User: The target is an orphan protein from Pseudoalteromonas.

Target sequence: MLIGAFLLWLPLSGHAHQLKAALSTVVVNETSSELELTHRYYLHDVEHAVAHLFGDEADIFSDRTAQNKFAEYVHAHIRLKQPNGQLLTLRNAGARIHKPFFFVYQQSTLPDDTARLSMQNTVLRDVWCAQVNMVNFKVHNTTRSLHFDGNDDWLSVNLEP

Starting minibinder: MLSPDERARDARIRDFALAFLAQQARSGGIDPEIVESYLSQPRYRRLFLEALREVIEELRRAA

Here is the predicted structure of the unmutated complex.
Amino acid sequence: MLIGAFLLWLPLSGHAHQLKAALSTVVVNETSSELELTHRYYLHDVEHAVAHLFGDEADIFSDRTAQNKFAEYVHAHIRLKQPNGQLLTLRNAGARIHKPFFFVYQQSTLPDDTARLSMQNTVLRDVWCAQVNMVNFKVHNTTRSLHFDGNDDWLSVNLEP
Amino acid sequence: MLSPDERARDARIRDFALAFLAQQARSGGIDPEIVESYLSQPRYRRLFLEALREVIEELRRAA
Repeated sequence: MLIGAFLLWLPLSGHAHQLKAALSTVVVNETSSELELTHRYYLHDVEHAVAHLFGDEADIFSDRTAQNKFAEYVHAHIRLKQPNGQLLTLRNAGARIHKPFFFVYQQSTLPDDTARLSMQNTVLRDVWCAQVNMVNFKVHNTTRSLHFDGNDDWLSVNLEP
Repeated sequence: MLSPDERARDARIRDFALAFLAQQARSGGIDPEIVESYLSQPRYRRLFLEALREVIEELRRAA
């Protein structure tokens, strides 16, 4: 409450940098023994990115081909690996628009060792340098997070309870 | 003791928190998942609170 009220009255210099953010959530599906990844992007940012990256000027909302191109781009820019360095196979689980967001879904078989995972996430950082990709790992009723910005490549997260 | 690279990274994380707080004020709402991302770890939480303090002090100076 107080944070929201104060922000309405502030003459902040934050307008010098448009907020370029994405949020991903990684959860364990205990029933299926799989990791489920949900990547959330602003729909307007995706429309801009598709035009910039692929030259596709179609309305992202109505163009399934453009949606699929972006989902494949996301898959190419996210890697996850175990402590032993072995990459997890992240499978395409679809994409969905729910305004104002574009969602991309991935799944992976739960790895043998989840105590510490390493992730690479460079999505949209080839479109604008200010992009920040935040990832919430929600495991064992606890959230651990990674923030990817600048020239970040691989970052690691400790998931032990 | 932070290295120059770690200090630069902290500055970027803090600056992003400032931009996020400004955008949330303009949108009239708070994105709970982004807030959770900052509050989940002591380092991110500290940088978020530094950004919030900066925002509050800007408000007081503007008053």

Model: All structures and changes in binding discussed here are computed predictions, with no measurement to confirm them.

User: What does p.Ala19Glu + p.Ile34Leu + p.Tyr44Leu do to the binder?

Model: It is predicted to improve binding and becomes the best design so far. On helix 2, Ile34 rested against target Met134, whereas Leu34 brushes a wider patch that includes Ala21, Leu23 and Tyr42. Leu44 gives up most of the tyrosine's packing, and Glu19 only grazes target Leu19. The binder shifts, bringing its Ile13 and Phe16 against target His147 and letting its Asp31 hydrogen-bond to target Tyr42. That reseating may explain the gain, though no single mutation can be credited.

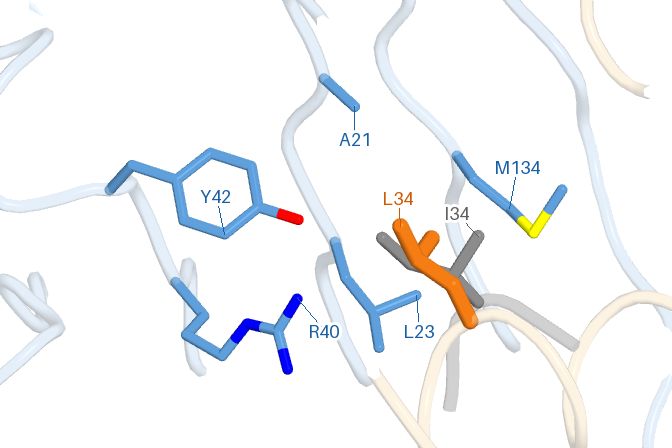
p.Ile34Leu near target Ala21, Leu23, Arg40, Tyr42 and Met134, with the old side chain gray, the new one orange and target residues blue. Each close-up shows one of several predicted models, with close polar atoms joined by dashes; the description keeps to bonds found in a majority of the models.

User: Building on that, what about p.Ile13Asn + p.Asp31Ile + p.Leu44Asn?

Model: This is predicted to be very harmful and is dropped. No reliable complex emerges, so only the old contacts offer clues. Isoleucine cannot keep the salt bridge from the binder's loop residue Asp31 to target Arg40, and asparagine probably covers target His147 less well than Ile13.

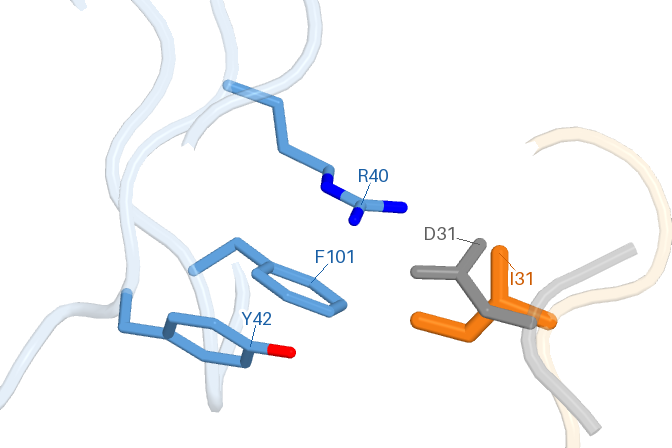
p.Asp31Ile with target Arg40, Tyr42 and Phe101.

User: And p.Arg12Glu + p.Glu19Arg + p.Ser37Val?

Model: Predicted binding is severely impaired, with no dependable placement, so the round 1 design stays. Arg12, on helix 1, paired with target Asp149 and Asp152, which would likely repel a glutamate. Valine also lacks the hydroxyl that Ser37 offered target Asn136.

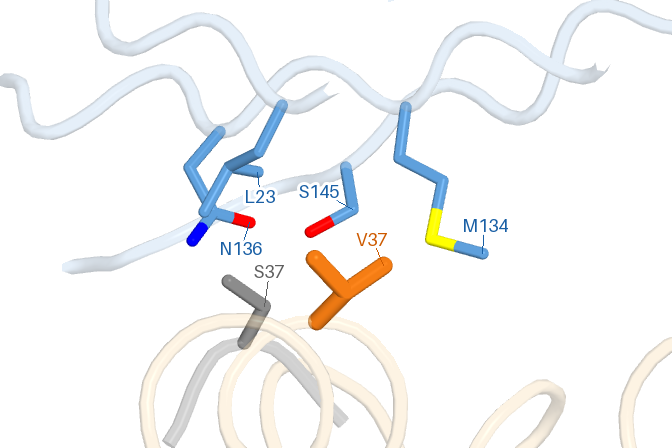
p.Ser37Val with target Leu23, Met134, Asn136 and Ser145.

User: How does p.Arg26Ser + p.Tyr38Asn + p.Leu59Lys fare?

Model: It is predicted to be very harmful and is discarded. The binder docks differently, with Asn38 against target His147, where Tyr38 lay on target Met134. Losing that aromatic cover may matter. Ser26 also loses a faint touch on target His17, while position 59 has no lasting contact either way.

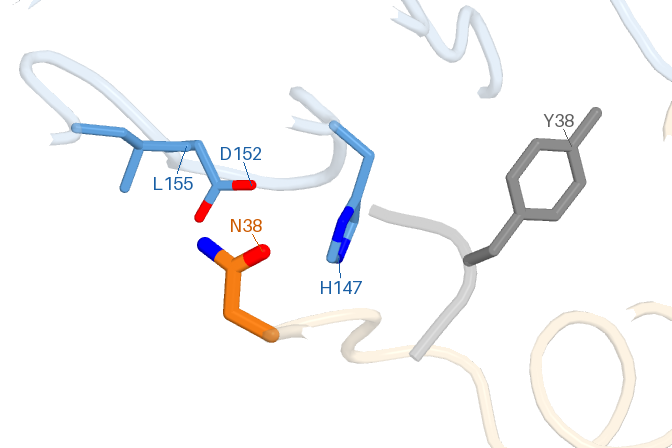
p.Tyr38Asn with target His147, Asp152 and Leu155, the old binder overlaid on the new pose.

User: What happens with p.Ile13Leu + p.Leu34Lys + p.Gln41Leu?

Model: The set is predicted to impair binding greatly and is not kept. Its docking is uncertain, but lysine at 34 would bring a positive charge into a largely nonpolar patch beside target Arg40. Replacing Ile13 and Gln41 may also disturb their respective packing on target His147 and on Arg144 and Ser145.

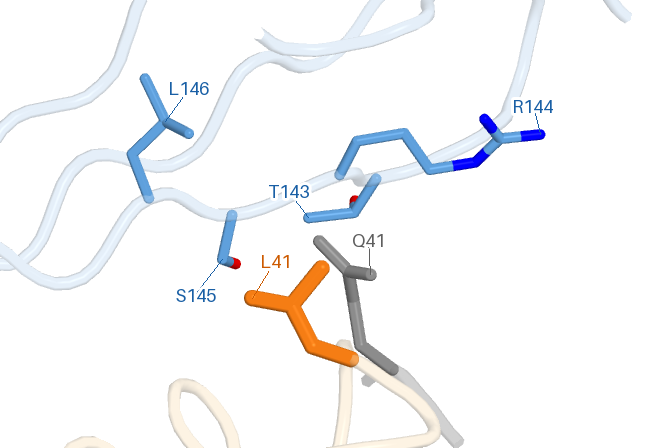
p.Gln41Leu overlaid on the earlier pose, with target Thr143, Arg144, Ser145 and Leu146.

User: What about p.Ser3Thr + p.Phe16Asp + p.Ser37Gly?

Model: A large improvement in binding is predicted, making this the best design so far. The substitutions themselves hardly explain it: Asp16 keeps touching target Val132 and His147 but sits near the like-charged Asp149, Gly37 loses the hydrogen bond to target Asn136, and Thr3 makes no stable contact. Smaller side chains may let the helices settle better. As the binder shifts, its Arg9 packs against target Asp152, and its Glu33 regains contact with target Leu23 and a backbone hydrogen bond to Asn136.

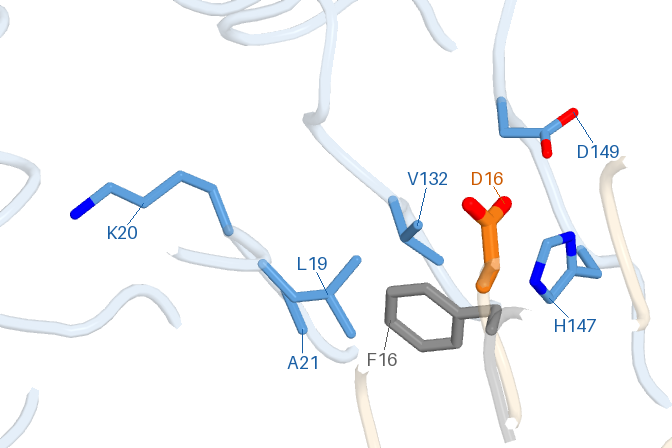
p.Phe16Asp with target Leu19, Ala21, Val132, His147 and Asp149.

User: From there, what does p.Glu19Trp + p.Asp31Tyr + p.Tyr38His do?

Model: It is predicted to be very harmful, yielding no trustworthy complex, and is left behind. Tyr31 cannot form the salt bridge to target Arg40. Histidine may be too short to replace Tyr38, which packed on target Met134 and hydrogen-bonded to His147, and tryptophan may crowd target Leu19.

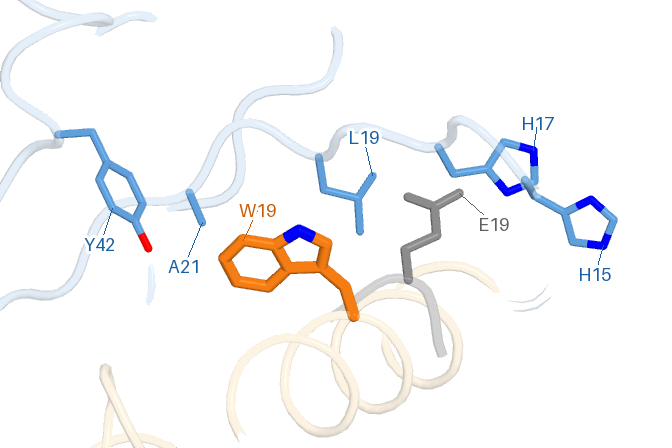
p.Glu19Trp with target His15, His17, Leu19, Ala21 and Tyr42.

User: And p.Asp16Phe + p.Ala22Arg + p.Ala25Val?

Model: This is predicted to impair binding sharply, so the round 6 design stands. Phe16 again covers target Leu19 and Ala21, but binder Arg12 loses its salt bridge to target Asp152, and binder Tyr38 its hydrogen bond to target His147. The ring may hinder those interactions, although the alanines' contacts with target Leu12 and Leu8 vanish too.

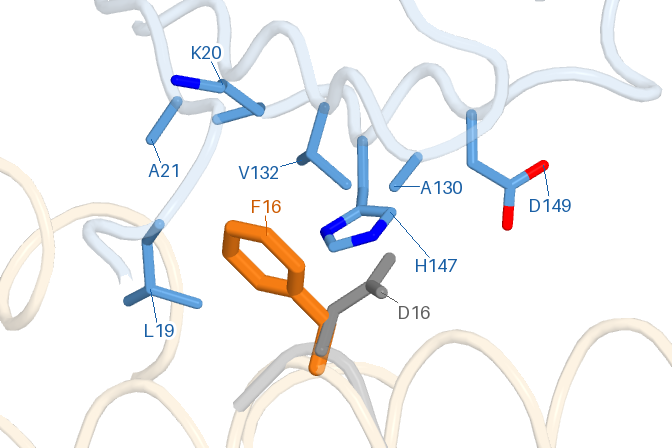
p.Asp16Phe with target Leu19, Ala21, Val132, His147 and Asp149.

User: How about p.Ile13Thr + p.Phe20Ile + p.Ala22Ile?

Model: It is predicted to be harmless but brings no clear gain, so it is not adopted. Thr13 stays on target His147 and adds a hydrogen bond to Asp149, Ile20 packs against target Ala21 and Val132, and binder Glu19 pairs with target Lys20. These gains may be offset as binder Arg9 loses its hydrogen bond to the target's His147 backbone and Ile22 leaves target Leu12.

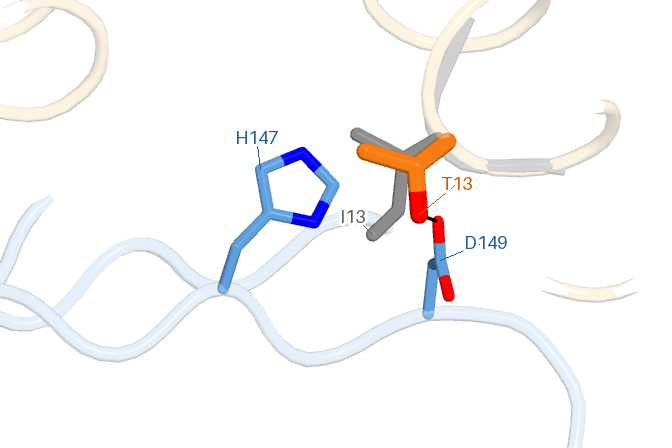
p.Ile13Thr with target His147 and Asp149.

User: What follows from p.Arg9Phe + p.Arg12Val + p.Tyr38Arg?

Model: Severe harm to binding is predicted, with no settled docking, and the set is dropped. Nonpolar side chains cannot replace the arginines' salt bridges to the target's acidic loop at Asp149 and Asp152. Arg38 also removes the ring lying on target Met134 and His147.

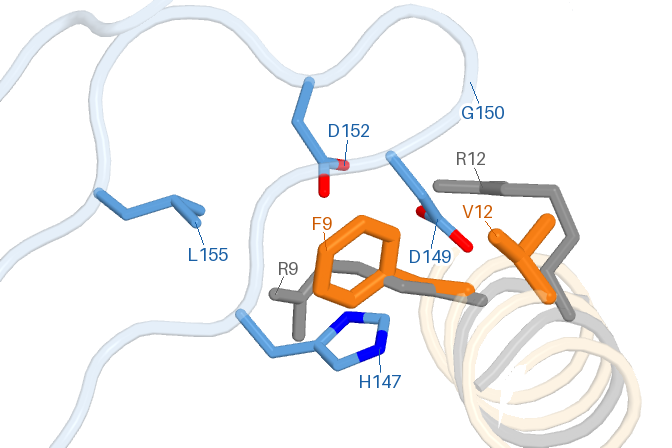
p.Arg9Phe + p.Arg12Val overlaid on the earlier pose, with target His147, Asp149, Asp152 and Leu155.

User: And p.Ala22Arg + p.Gly37Ser + p.Leu44Phe?

Model: This is predicted to be very harmful and is set aside. The binder cannot be placed reliably, but crowding is plausible: Gly37 lay by target Met134, Asn136 and Ser145, Leu44 on helix 3 fitted against target Ser145 and His147, and both replacements are larger.

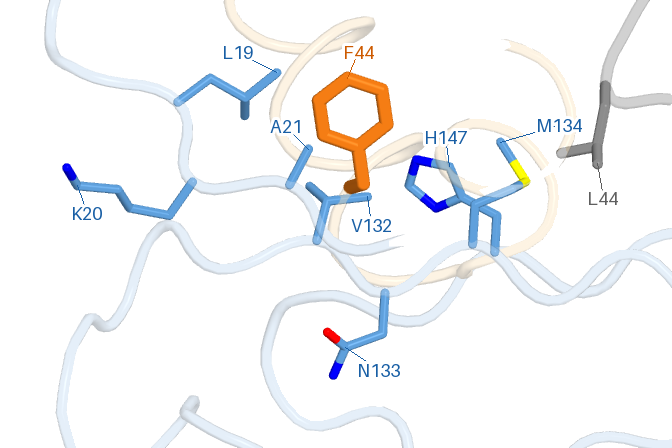
p.Leu44Phe overlaid on the earlier pose, with target Val132, Met134 and His147.

User: What does p.Arg12Tyr + p.Ala25Tyr + p.Asp31Trp do?

Model: It is predicted to impair binding badly, leaving no credible complex, and is not kept. Aromatic rings cannot supply the charges that paired with target Asp149, Asp152 and Arg40. Tyr25 also adds bulk where alanine met target Leu8.

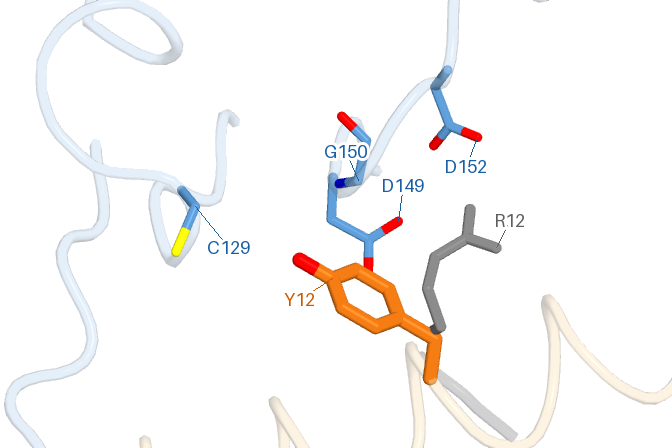
p.Arg12Tyr overlaid on the earlier pose, with target Cys129, Asp149, Gly150 and Asp152.

User: How does p.Arg9Gln + p.Ile13Asp + p.Phe20Ile fare?

Model: The prediction is again very harmful, with uncertain docking, so the round 6 design remains. Ile20 was tolerated in round 9, which points toward the other mutations. Gln9 cannot form a salt bridge with target Asp152, and Asp13 would add negative charge near target Asp149.

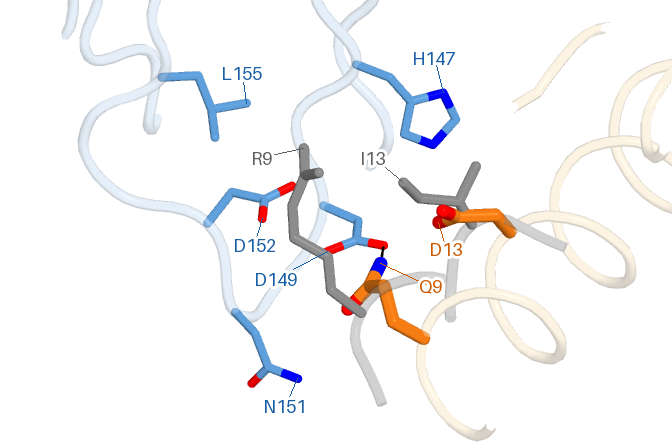
p.Arg9Gln + p.Ile13Asp with target His147, Asp149, Asp152 and Leu155.

User: What about p.Ala22Arg + p.Leu34Met?

Model: The pair is predicted to be helpful and becomes the best design so far. Met34 packs on target Leu23 and Met134 just as leucine did, while Arg22 loses the alanine's contact with target Leu12. Flexible methionine may fit the patch more snugly, but the contacts do not settle the cause. Arg22 alone is now an unlikely explanation for rounds 8 and 11.

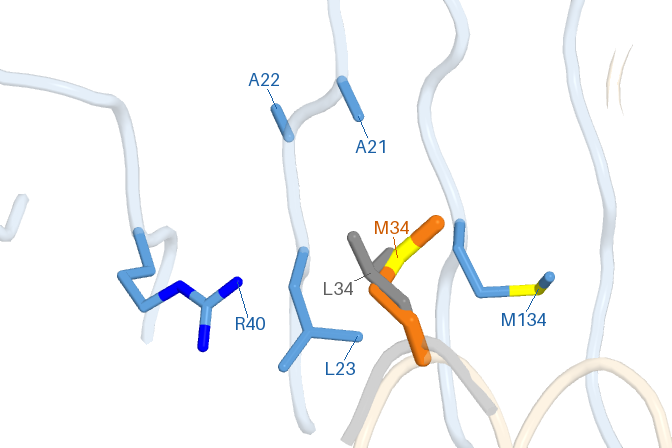
p.Leu34Met with target Ala21, Leu23, Arg40 and Met134.

User: On that design, what does p.Phe20Asn + p.Arg22Gln do?

Model: It is predicted to impair binding greatly and is discarded. The contacts reveal little: position 20 still touches target Leu19, and position 22 has no persistent partner. Polar asparagine may suit that leucine less well than phenylalanine or isoleucine does.

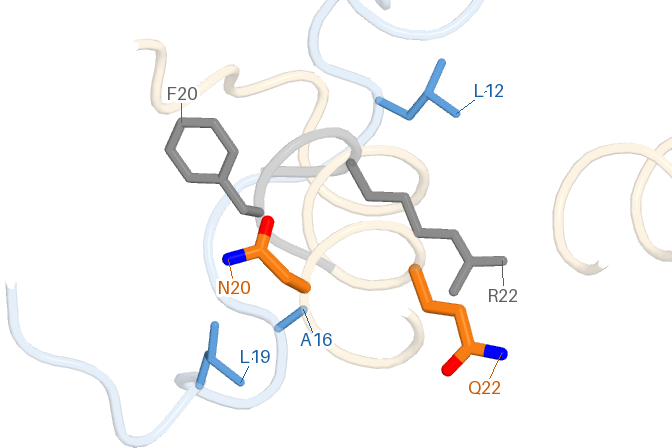
p.Phe20Asn + p.Arg22Gln with target Leu12, Ala16 and Leu19.

User: And p.Arg9Ser + p.Arg12Val + p.Glu58Ser?

Model: This is predicted to be very harmful, gives no convincing complex and is dropped. Glu58 had no regular target contact, so the likelier cause is losing the arginines' pairing with target Asp149 and Asp152.

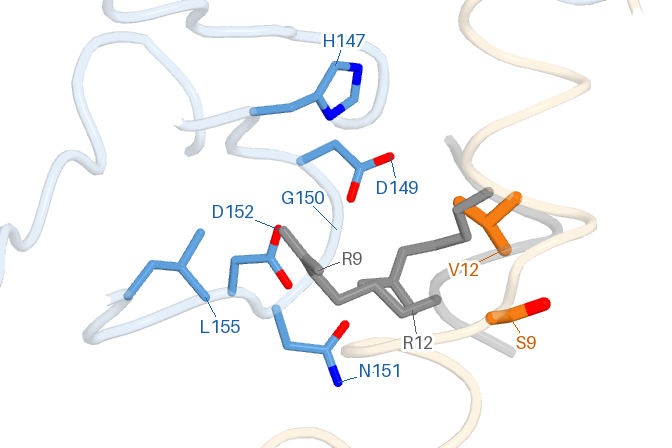
p.Arg9Ser + p.Arg12Val overlaid on the earlier pose, with target His147, Asp149, Asp152 and Leu155.

User: What happens with p.Asp31Asn + p.Met34Ser?

Model: Predicted binding is heavily impaired and the docking is unresolved, so the pair is not kept. Asn31 resembles aspartate but lacks the charge that attracts target Arg40, and small, polar Ser34 probably leaves target Leu23 and Met134 poorly covered.

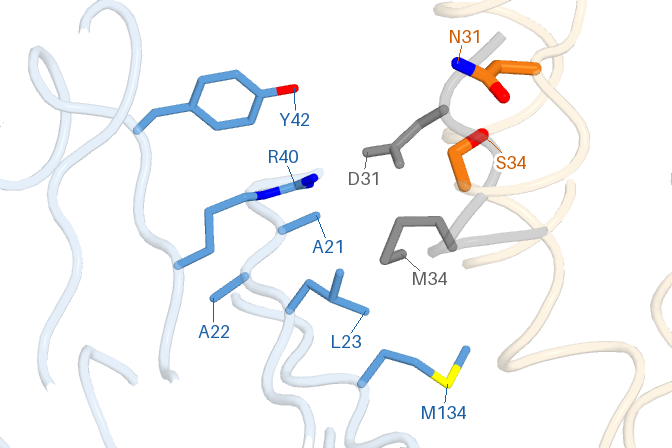
p.Asp31Asn + p.Met34Ser overlaid on the earlier pose, with target Leu23, Arg40, Tyr42 and Met134.

User: Which design is best overall?

Model: The round 14 design, which has a confidently modelled interface and is predicted to bind far better than the start. It carries p.Ser3Thr + p.Phe16Asp + p.Ala19Glu + p.Ala22Arg + p.Ile34Met + p.Ser37Gly + p.Tyr44Leu.

Final sequence: MLTPDERARDARIRDDALEFLRQQARSGGIDPEMVEGYLSQPRLRRLFLEALREVIEELRRAA

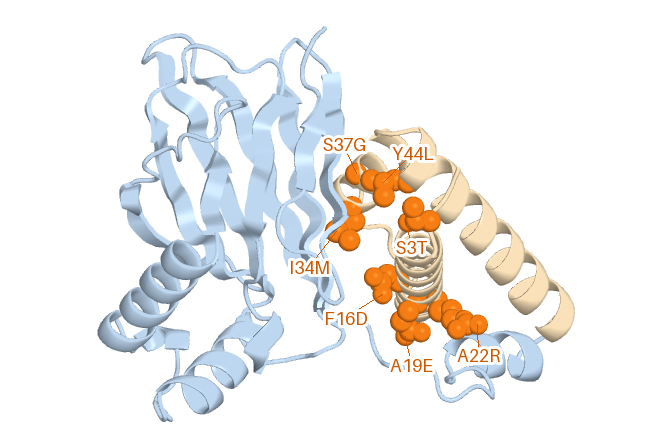
The final complex, with the target pale blue, the binder pale orange and side chains that differ from the start as orange spheres.

User: What does this target want from a binder?

Model: The predictions favor complementary charges around a largely nonpolar center, although mutations always came in groups, so individual preferences are inferences. Binder Arg9 and Arg12 meet target Asp149 and Asp152, and binder Asp31 meets target Arg40. Every variant replacing one of them fares far worse.

Between them, the predictions favor methionine at binder position 34 against target Leu23 and Met134, tyrosine at 38 against Met134 and His147, isoleucine or threonine at 13 against His147, and phenylalanine or isoleucine at 20 near Leu19 and Ala21. Compact Asp16, Gly37 and Leu44 appear to suit the fit. Binder Glu33, Glu36 and Ser40, never varied, add polar contacts with target Asn136, Lys138 and Ser145, respectively.

The predictions argue against neutralizing or reversing the paired charges, putting polar residues at binder positions 20 or 34, and adding bulk at 16, 37 or 44.